# Side-chain replacements in a minibinder against an OB domain-containing protein

## The starting interface

The starting design is a helical minibinder of 72 residues, set against an OB domain-containing protein from a marine sediment metagenome. The target sequence may be a single domain of that protein. All structures here come from models, and all effects on binding are computed from them rather than measured.

Target: MVYQEVNPTTWTYEKEGDFVEGILIRVQSDIGINKAMLYTIETLEGVKDVWGATILDDRMALINVGDKIKITYKGKAKEAKKGKNPAKIFKVEVDKEPIPSTADQ

Starting design: SDPVVEALYSSLPDGMYVEALEALVEVARADPEGDGKKALKTIAKKYKVSEMMIRSMYEAAKRKIAKLAAAQ

This is the structural model for those sequences.
Amino acid sequence: MVYQEVNPTTWTYEKEGDFVEGILIRVQSDIGINKAMLYTIETLEGVKDVWGATILDDRMALINVGDKIKITYKGKAKEAKKGKNPAKIFKVEVDKEPIPSTADQ
Amino acid sequence: SDPVVEALYSSLPDGMYVEALEALVEVARADPEGDGKKALKTIAKKYKVSEMMIRSMYEAAKRKIAKLAAAQ
């Protein structure tokens, strides 16, 4: 058994289909003057930080801390306003299993 | 065109101009063993981006620089 240091790293993506998956362990909001979101995900390869984006934030609003999720980069939308990046498209999936109600058992 | 800038371009957070990314990559290349603290603070102020976001992308840039160097 070899222990290795686990440091948070920022998830980066280059191509449609690049993804990060794991447990959403932290959501930080209102970061800086841009009011940015930062999502922290515990993955098999370490802890990853994911900076928010307009479409990603809309999808992540449906997700709870503790959920097992997969975020997939789907490429860019149409060109953005002058001087800014085009909107980035993301797919967000959550792994939820039906849980029988314990109150009924 | 800097291959590190190109590799990180898709990941550029909303609100960060590519010029800020270019600047932090230059800091990482000029002083690979430094933590960049003073230079990053200046970049964050100039481009009105949080220090947390600048630090995040700077560290991503250093990782990419190292990865590309190891591939040669």
């Amino acid at each position: 058994m070899v222990y290795q240091e686990v440091n948070p790293t920022t998830w980066t993506y280059e191509k449609e289909g690049d993804f990060v998956e794991g447990i959403l362990i932290r959501v930080q909001s209102d970061i800086g003057i841009n009011k940015a979101m930062l999502y922290t995900i515990e993955t098999l390869e370490g802890v990853k930080d994911v900076w928010g984006a307009t479409i990603l934030d809309d999808r992540m609003a449906l997700i709870n801390v503790g959920d097992k999720i997969k975020i997939t980069y789907k490429g860019k939308a149409k060109e953005a306003k002058k001087g800014k990046n085009p909107a980035k498209i993301f797919k967000v999936e959550v792994d939820k299993e039906p849980i029988p109600s314990t109150a009924d058992q | 065109s800097d291959p590190v800038v190109e590799a990180l371009y898709s990941s550029l957070p909303d609100g960060m101009y590519v010029e800020a990314l270019e600047a932090l990559v230059e800091v990482a290349r000029a002083d690979p063993e430094g933590d960049g603290k003073k230079a990053l603070k200046t970049i964050a102020k100039k481009y009105k981006v949080s220090e947390m976001m600048i630090r995040s992308m700077y560290e991503a840039a250093k990782r990419k620089i190292a990865k590309l160097a190891a591939a040669q």

The binder meets the target with helix 1, the following loop and helix 4. On helix 1, L8 and S11 rest against target T12, while S10 and S11 form hydrogen bonds to the backbone of target E14 and Y13, respectively. The loop holds target K88 through the backbone of L12 and a salt bridge from D14. Binder P13, M52, M53 and S56 gather around target W51. Farther along helix 4, R63 lies against target T9 and K64 pairs with target E14.

Each variant is made from, and compared with, the parent, meaning the best design up to that point. Replacements always refer to the binder.

## The loop and the region around target W51

The variant L12F/R63Q is computed to be unfavorable. Binder F12 keeps the backbone hydrogen bond to target K88 and adds packing against T10 and W51, but binder Q63 only grazes target T9, where the arginine rests. Nearby contacts also shift: binder Y9 gains a hydrogen bond to target K76, while binder S10 loses its hold on target Y73 and the E14 backbone. These losses may outweigh the new packing, though neither replacement can be blamed alone.

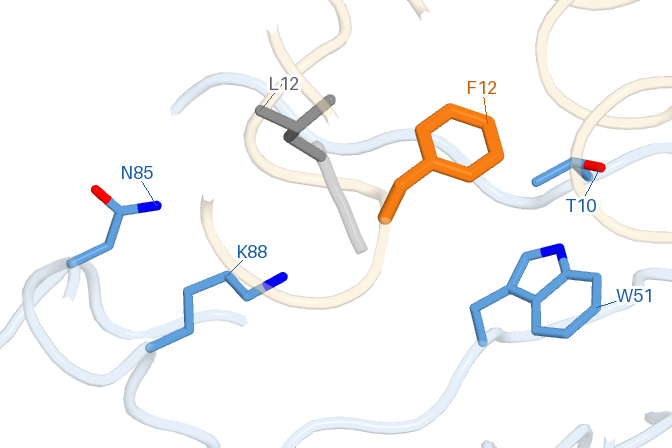
Binder L12F beside target T10, W51, N85 and K88, with the old side chain in gray, the new one in orange and target residues in blue. In every panel, a dashed line is a polar contact in that particular model; the discussion ignores those that don't recur across predictions.

With M52V, predicted affinity falls. Valine contacts target I31 and W51 just as methionine does, and binder S50 gains contacts with target G32 and N34, so no lost partner explains the result. A short, beta-branched side chain may fill this space less well.

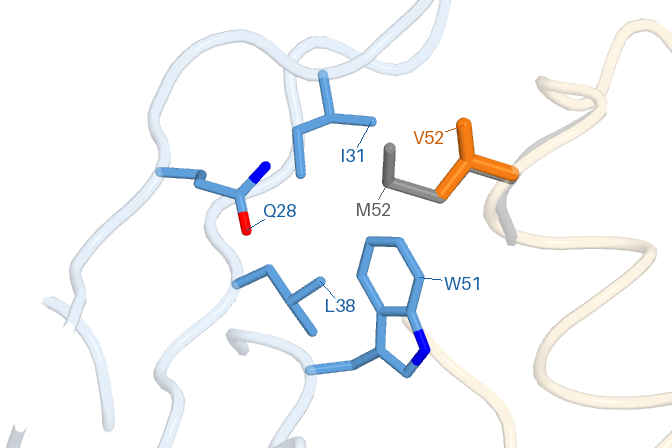
Binder M52V with target Q28, I31, L38 and W51.

S10Y/M52Y is far less likely to bind, by the model. In the parent, S10 sits against target Y13, E14 and Y73, and M52 against target I31 and W51. The variant cannot be placed reliably, so its contacts are unknown. Crowding by either aromatic ring is plausible.

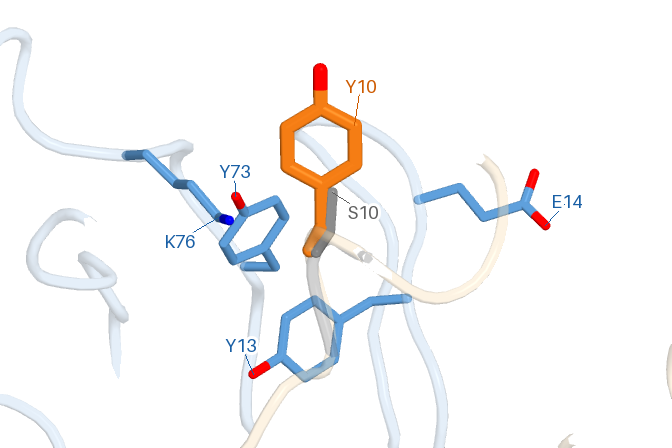
Binder S10Y with target Y13, E14, Y73 and K76.

S50A is computed to be favorable, and this variant becomes the parent. Both serine and alanine at this loop position only brush target I31 and G32. Removing a hydroxyl beside a nonpolar side chain might help, but the contacts offer no clear explanation.

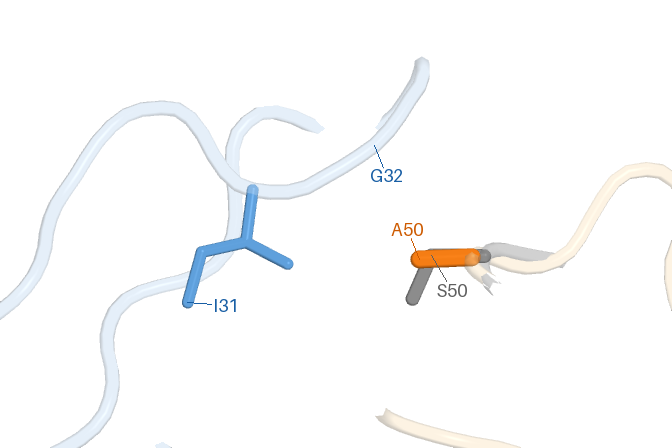
Binder S50A near target I31 and G32.

## Helix 1, its loop and the face of helix 4

The A7P variant is expected to be a weaker binder. Alanine lies at the fringe of target Y13 and E14, whereas proline settles against E14. Proline lacks the amide hydrogen used in helical bonding, and strain in helix 1 may cost more than the added contact returns.

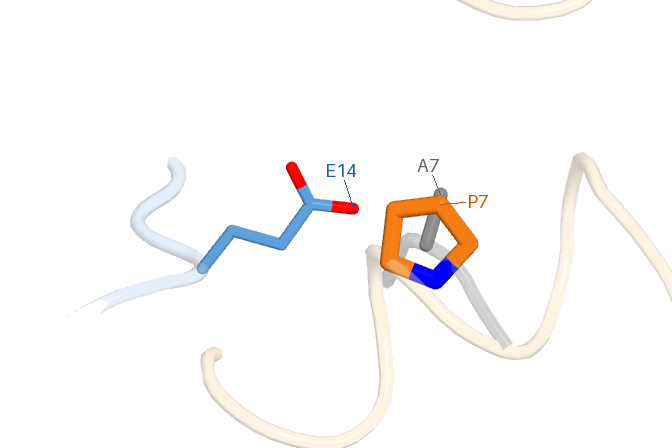
Binder A7P beside target E14.

Predicted affinity also falls with G15D. Aspartate turns a glancing contact with target N34 into direct packing. One possible cost is that this loop needs the backbone freedom of glycine; another is repulsion from the neighboring binder D14.

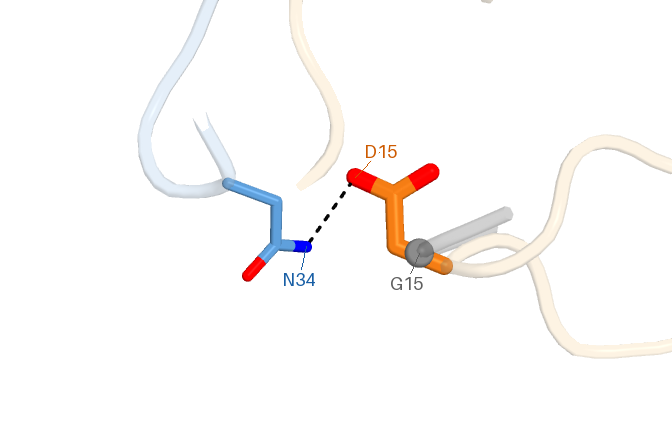
Binder G15D beside target N34.

L12F/M57W is less likely to bind, by the model. Binder M57 scarcely reaches target T10, whereas W57 lies against both T10 and T12 of the target. The backbone of binder F12 bonds to target N85 as well as K88, and binder Y9 and D14 gain contacts too. However, binder S11 and S56 lose their hydrogen bonds to target Y13 and T10, respectively, and binder P13 leaves target W51. The added bulk seems to displace useful interactions, although the share of each replacement is unresolved.

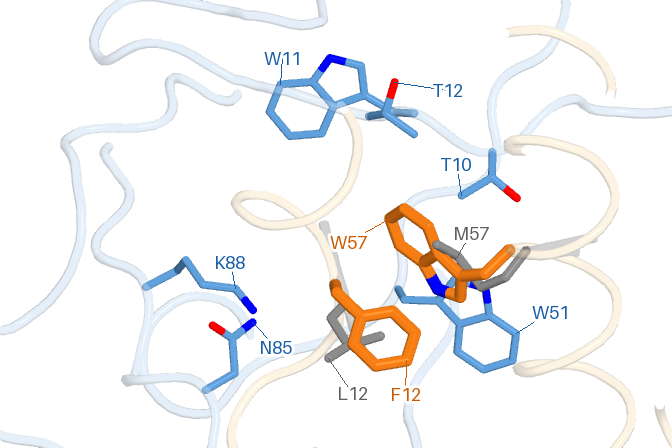
Binder L12F/M57W with target T10, T12, W51, N85 and K88.

With S10D, predicted affinity rises, and the replacement is carried forward alongside S50A. In the parent, serine rests against target Y13 and Y73. Aspartate keeps this packing and adds a hydrogen bond to target Y73, a salt bridge with target K76 and a backbone hydrogen bond to target K88. A compact carboxylate appears well suited to a site that offers both a tyrosine hydroxyl and a positively charged lysine.

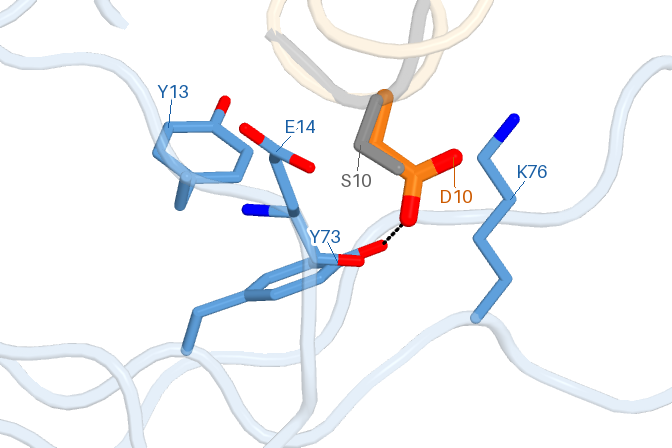
Binder S10D with target Y13, E14, Y73 and K76.

Y17P/A61V is expected to be a stronger binder and becomes the parent. Neither position 17 in the loop nor position 61 in helix 4 has a lasting contact with the target, before or after, so any explanation is indirect. Proline may stiffen the loop, or valine may improve packing within the binder, but their contributions cannot be separated.

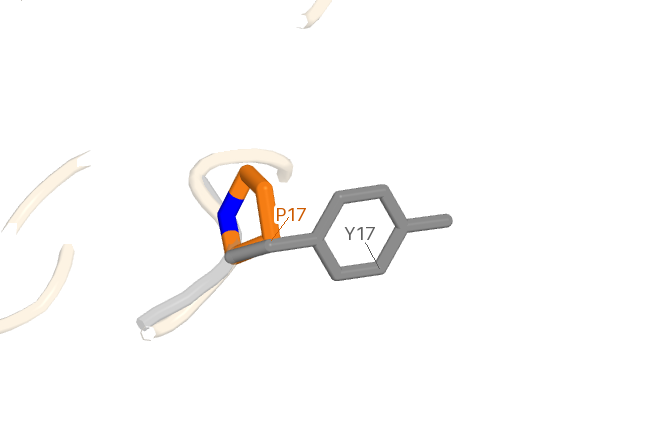
Binder Y17P, with no target residue close enough to be drawn.

## Helix 4 against target W51

M53L is computed to be strongly unfavorable. Both side chains lie against target W51, so the contacts alone do not account for so large an effect. The flexible, sulfur-containing chain of methionine may fit the indole ring in a way that branched leucine cannot.

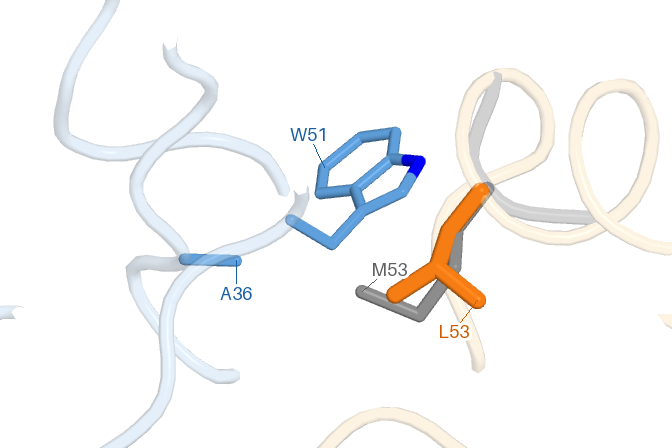
Binder M53L with target A36 and W51.

Predicted affinity falls sharply with M52Y. In this parent, methionine touches target I31, L38 and W51. Tyrosine keeps L38 and W51 and forms a hydrogen bond to target D49, but loses I31. The rigid ring probably fits this nonpolar patch poorly, and the new bond does not appear to compensate.

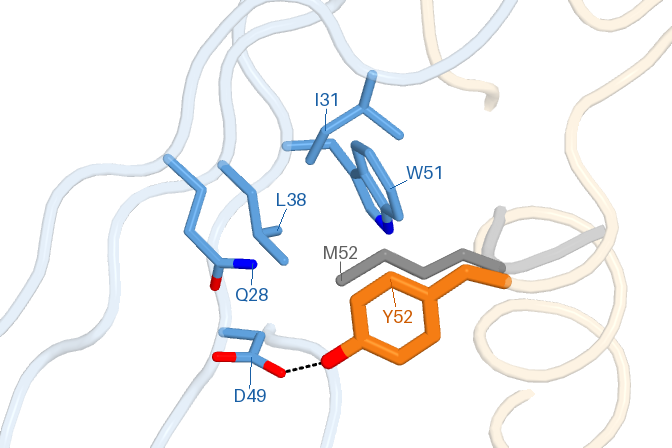
Binder M52Y with target Q28, I31, L38, D49 and W51.

M52Q leaves predicted affinity about the same, and the parent keeps methionine. Glutamine stays against target W51 while giving up I31 and L38, so losing I31 is unlikely to explain the tyrosine result by itself. Together with the valine variant, this suggests that a long, flexible side chain matters more here than hydrophobicity.

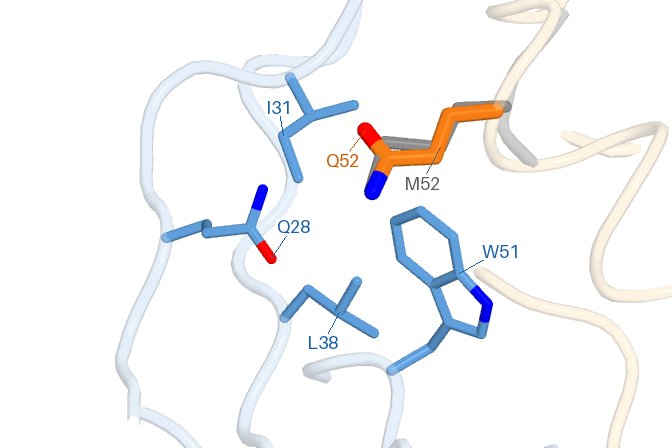
Binder M52Q with target Q28, I31, L38 and W51.

## Contacts with target T12 to E14 and W51

By the model, A7V is about as likely to bind as the parent, and it is not carried forward. Valine rests against target E14, which alanine only skims. Proline makes the same contact, which suggests that this packing is worth little and that the proline penalty arises in the backbone.

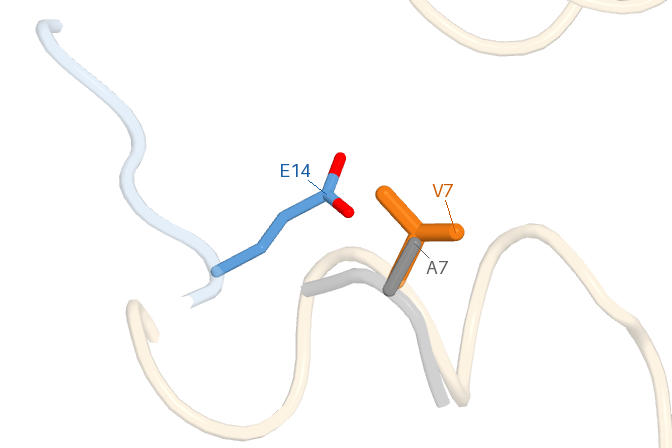
Binder A7V beside target E14.

S11Y/P13R is expected to be a much weaker binder. In the parent, S11 touches target T12 and bonds to the backbone of target Y13, while P13 leans on target W51. No dependable arrangement emerges for the variant. Both sites receive much larger side chains, and either could disturb the fit.

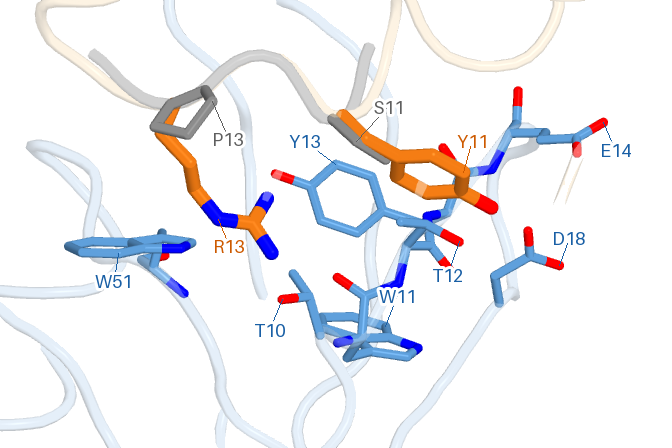
Binder S11Y/P13R laid onto the parent's pose, with target residues including T12, Y13, E14 and W51.

S11Y alone is also computed to be strongly unfavorable. Its position on the target is again uncertain, so this replacement is enough to unsettle the modelled complex without P13R. Serine probably suits the site because it is small enough to sit by target T12 and bring its hydroxyl to the Y13 backbone. Tyrosine carries its hydroxyl much farther out, beyond a bulky ring.

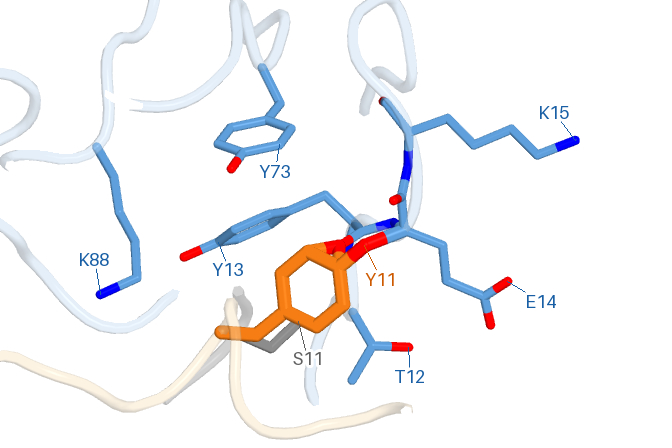
Binder S11Y with target T12, Y13, E14, K15, Y73 and K88.

With M53A, predicted affinity falls steeply. Alanine still touches target W51, but a methyl group presumably covers much less of the ring than methionine does. Since leucine also fares poorly, the site seems to depend on the reach and shape of methionine as well as its nonpolar character.

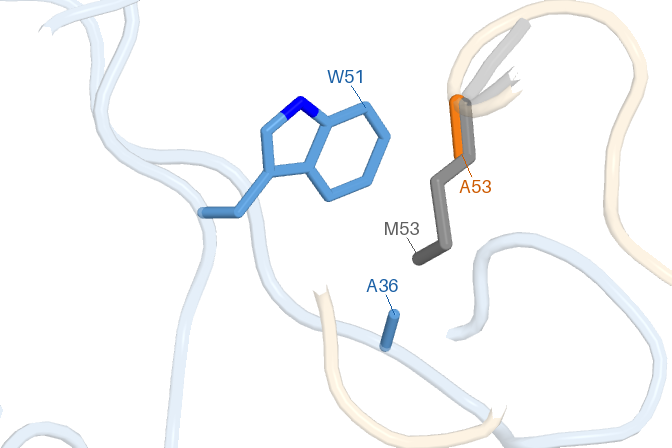
Binder M53A with target A36 and W51.

## The whole interface

The best design overall is S10D/Y17P/S50A/A61V. It is expected to be a much stronger binder than the starting design, and its interface is predicted with confidence.

Final design: SDPVVEALYDSLPDGMPVEALEALVEVARADPEGDGKKALKTIAKKYKVAEMMIRSMYEAVKRKIAKLAAAQ

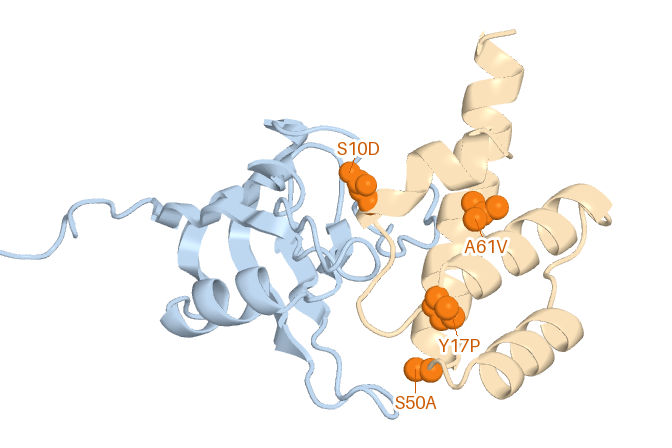
The final complex, with the target in pale blue, the binder in pale orange and side chains that differ from the start as orange spheres.

The predictions favor a binder that combines compact polar residues on helix 1 with flexible packing around target W51. Binder position 10 is best served, among the residues tried, by aspartate, which engages target Y73 and K76. Position 11 favors a small serine bonded to the backbone of target Y13. On helix 4, position 53 favors methionine, while position 52 accepts methionine or glutamine. Outside the main contacts, the predictions favor alanine at binder position 50 and the pairing of P17 with V61.

The modelled interface also retains binder L8 against target T12, the L12 backbone bonded to target K88, and P13 against target W51. Binder S56 bonds to target T10 and W51, R63 meets target T9 and T10, and K64 pairs with target E14. None of these binder positions is varied alone, so their individual weights are unknown.

The predictions argue against tyrosine at binder position 11 or 52, valine at 52, leucine or alanine at 53, proline at 7, aspartate at 15, and the tested combinations containing L12F. Extra contact alone is a poor guide on this target: the model favors side chains that fit the available space and preserve the hydrogen bonds and packing around them.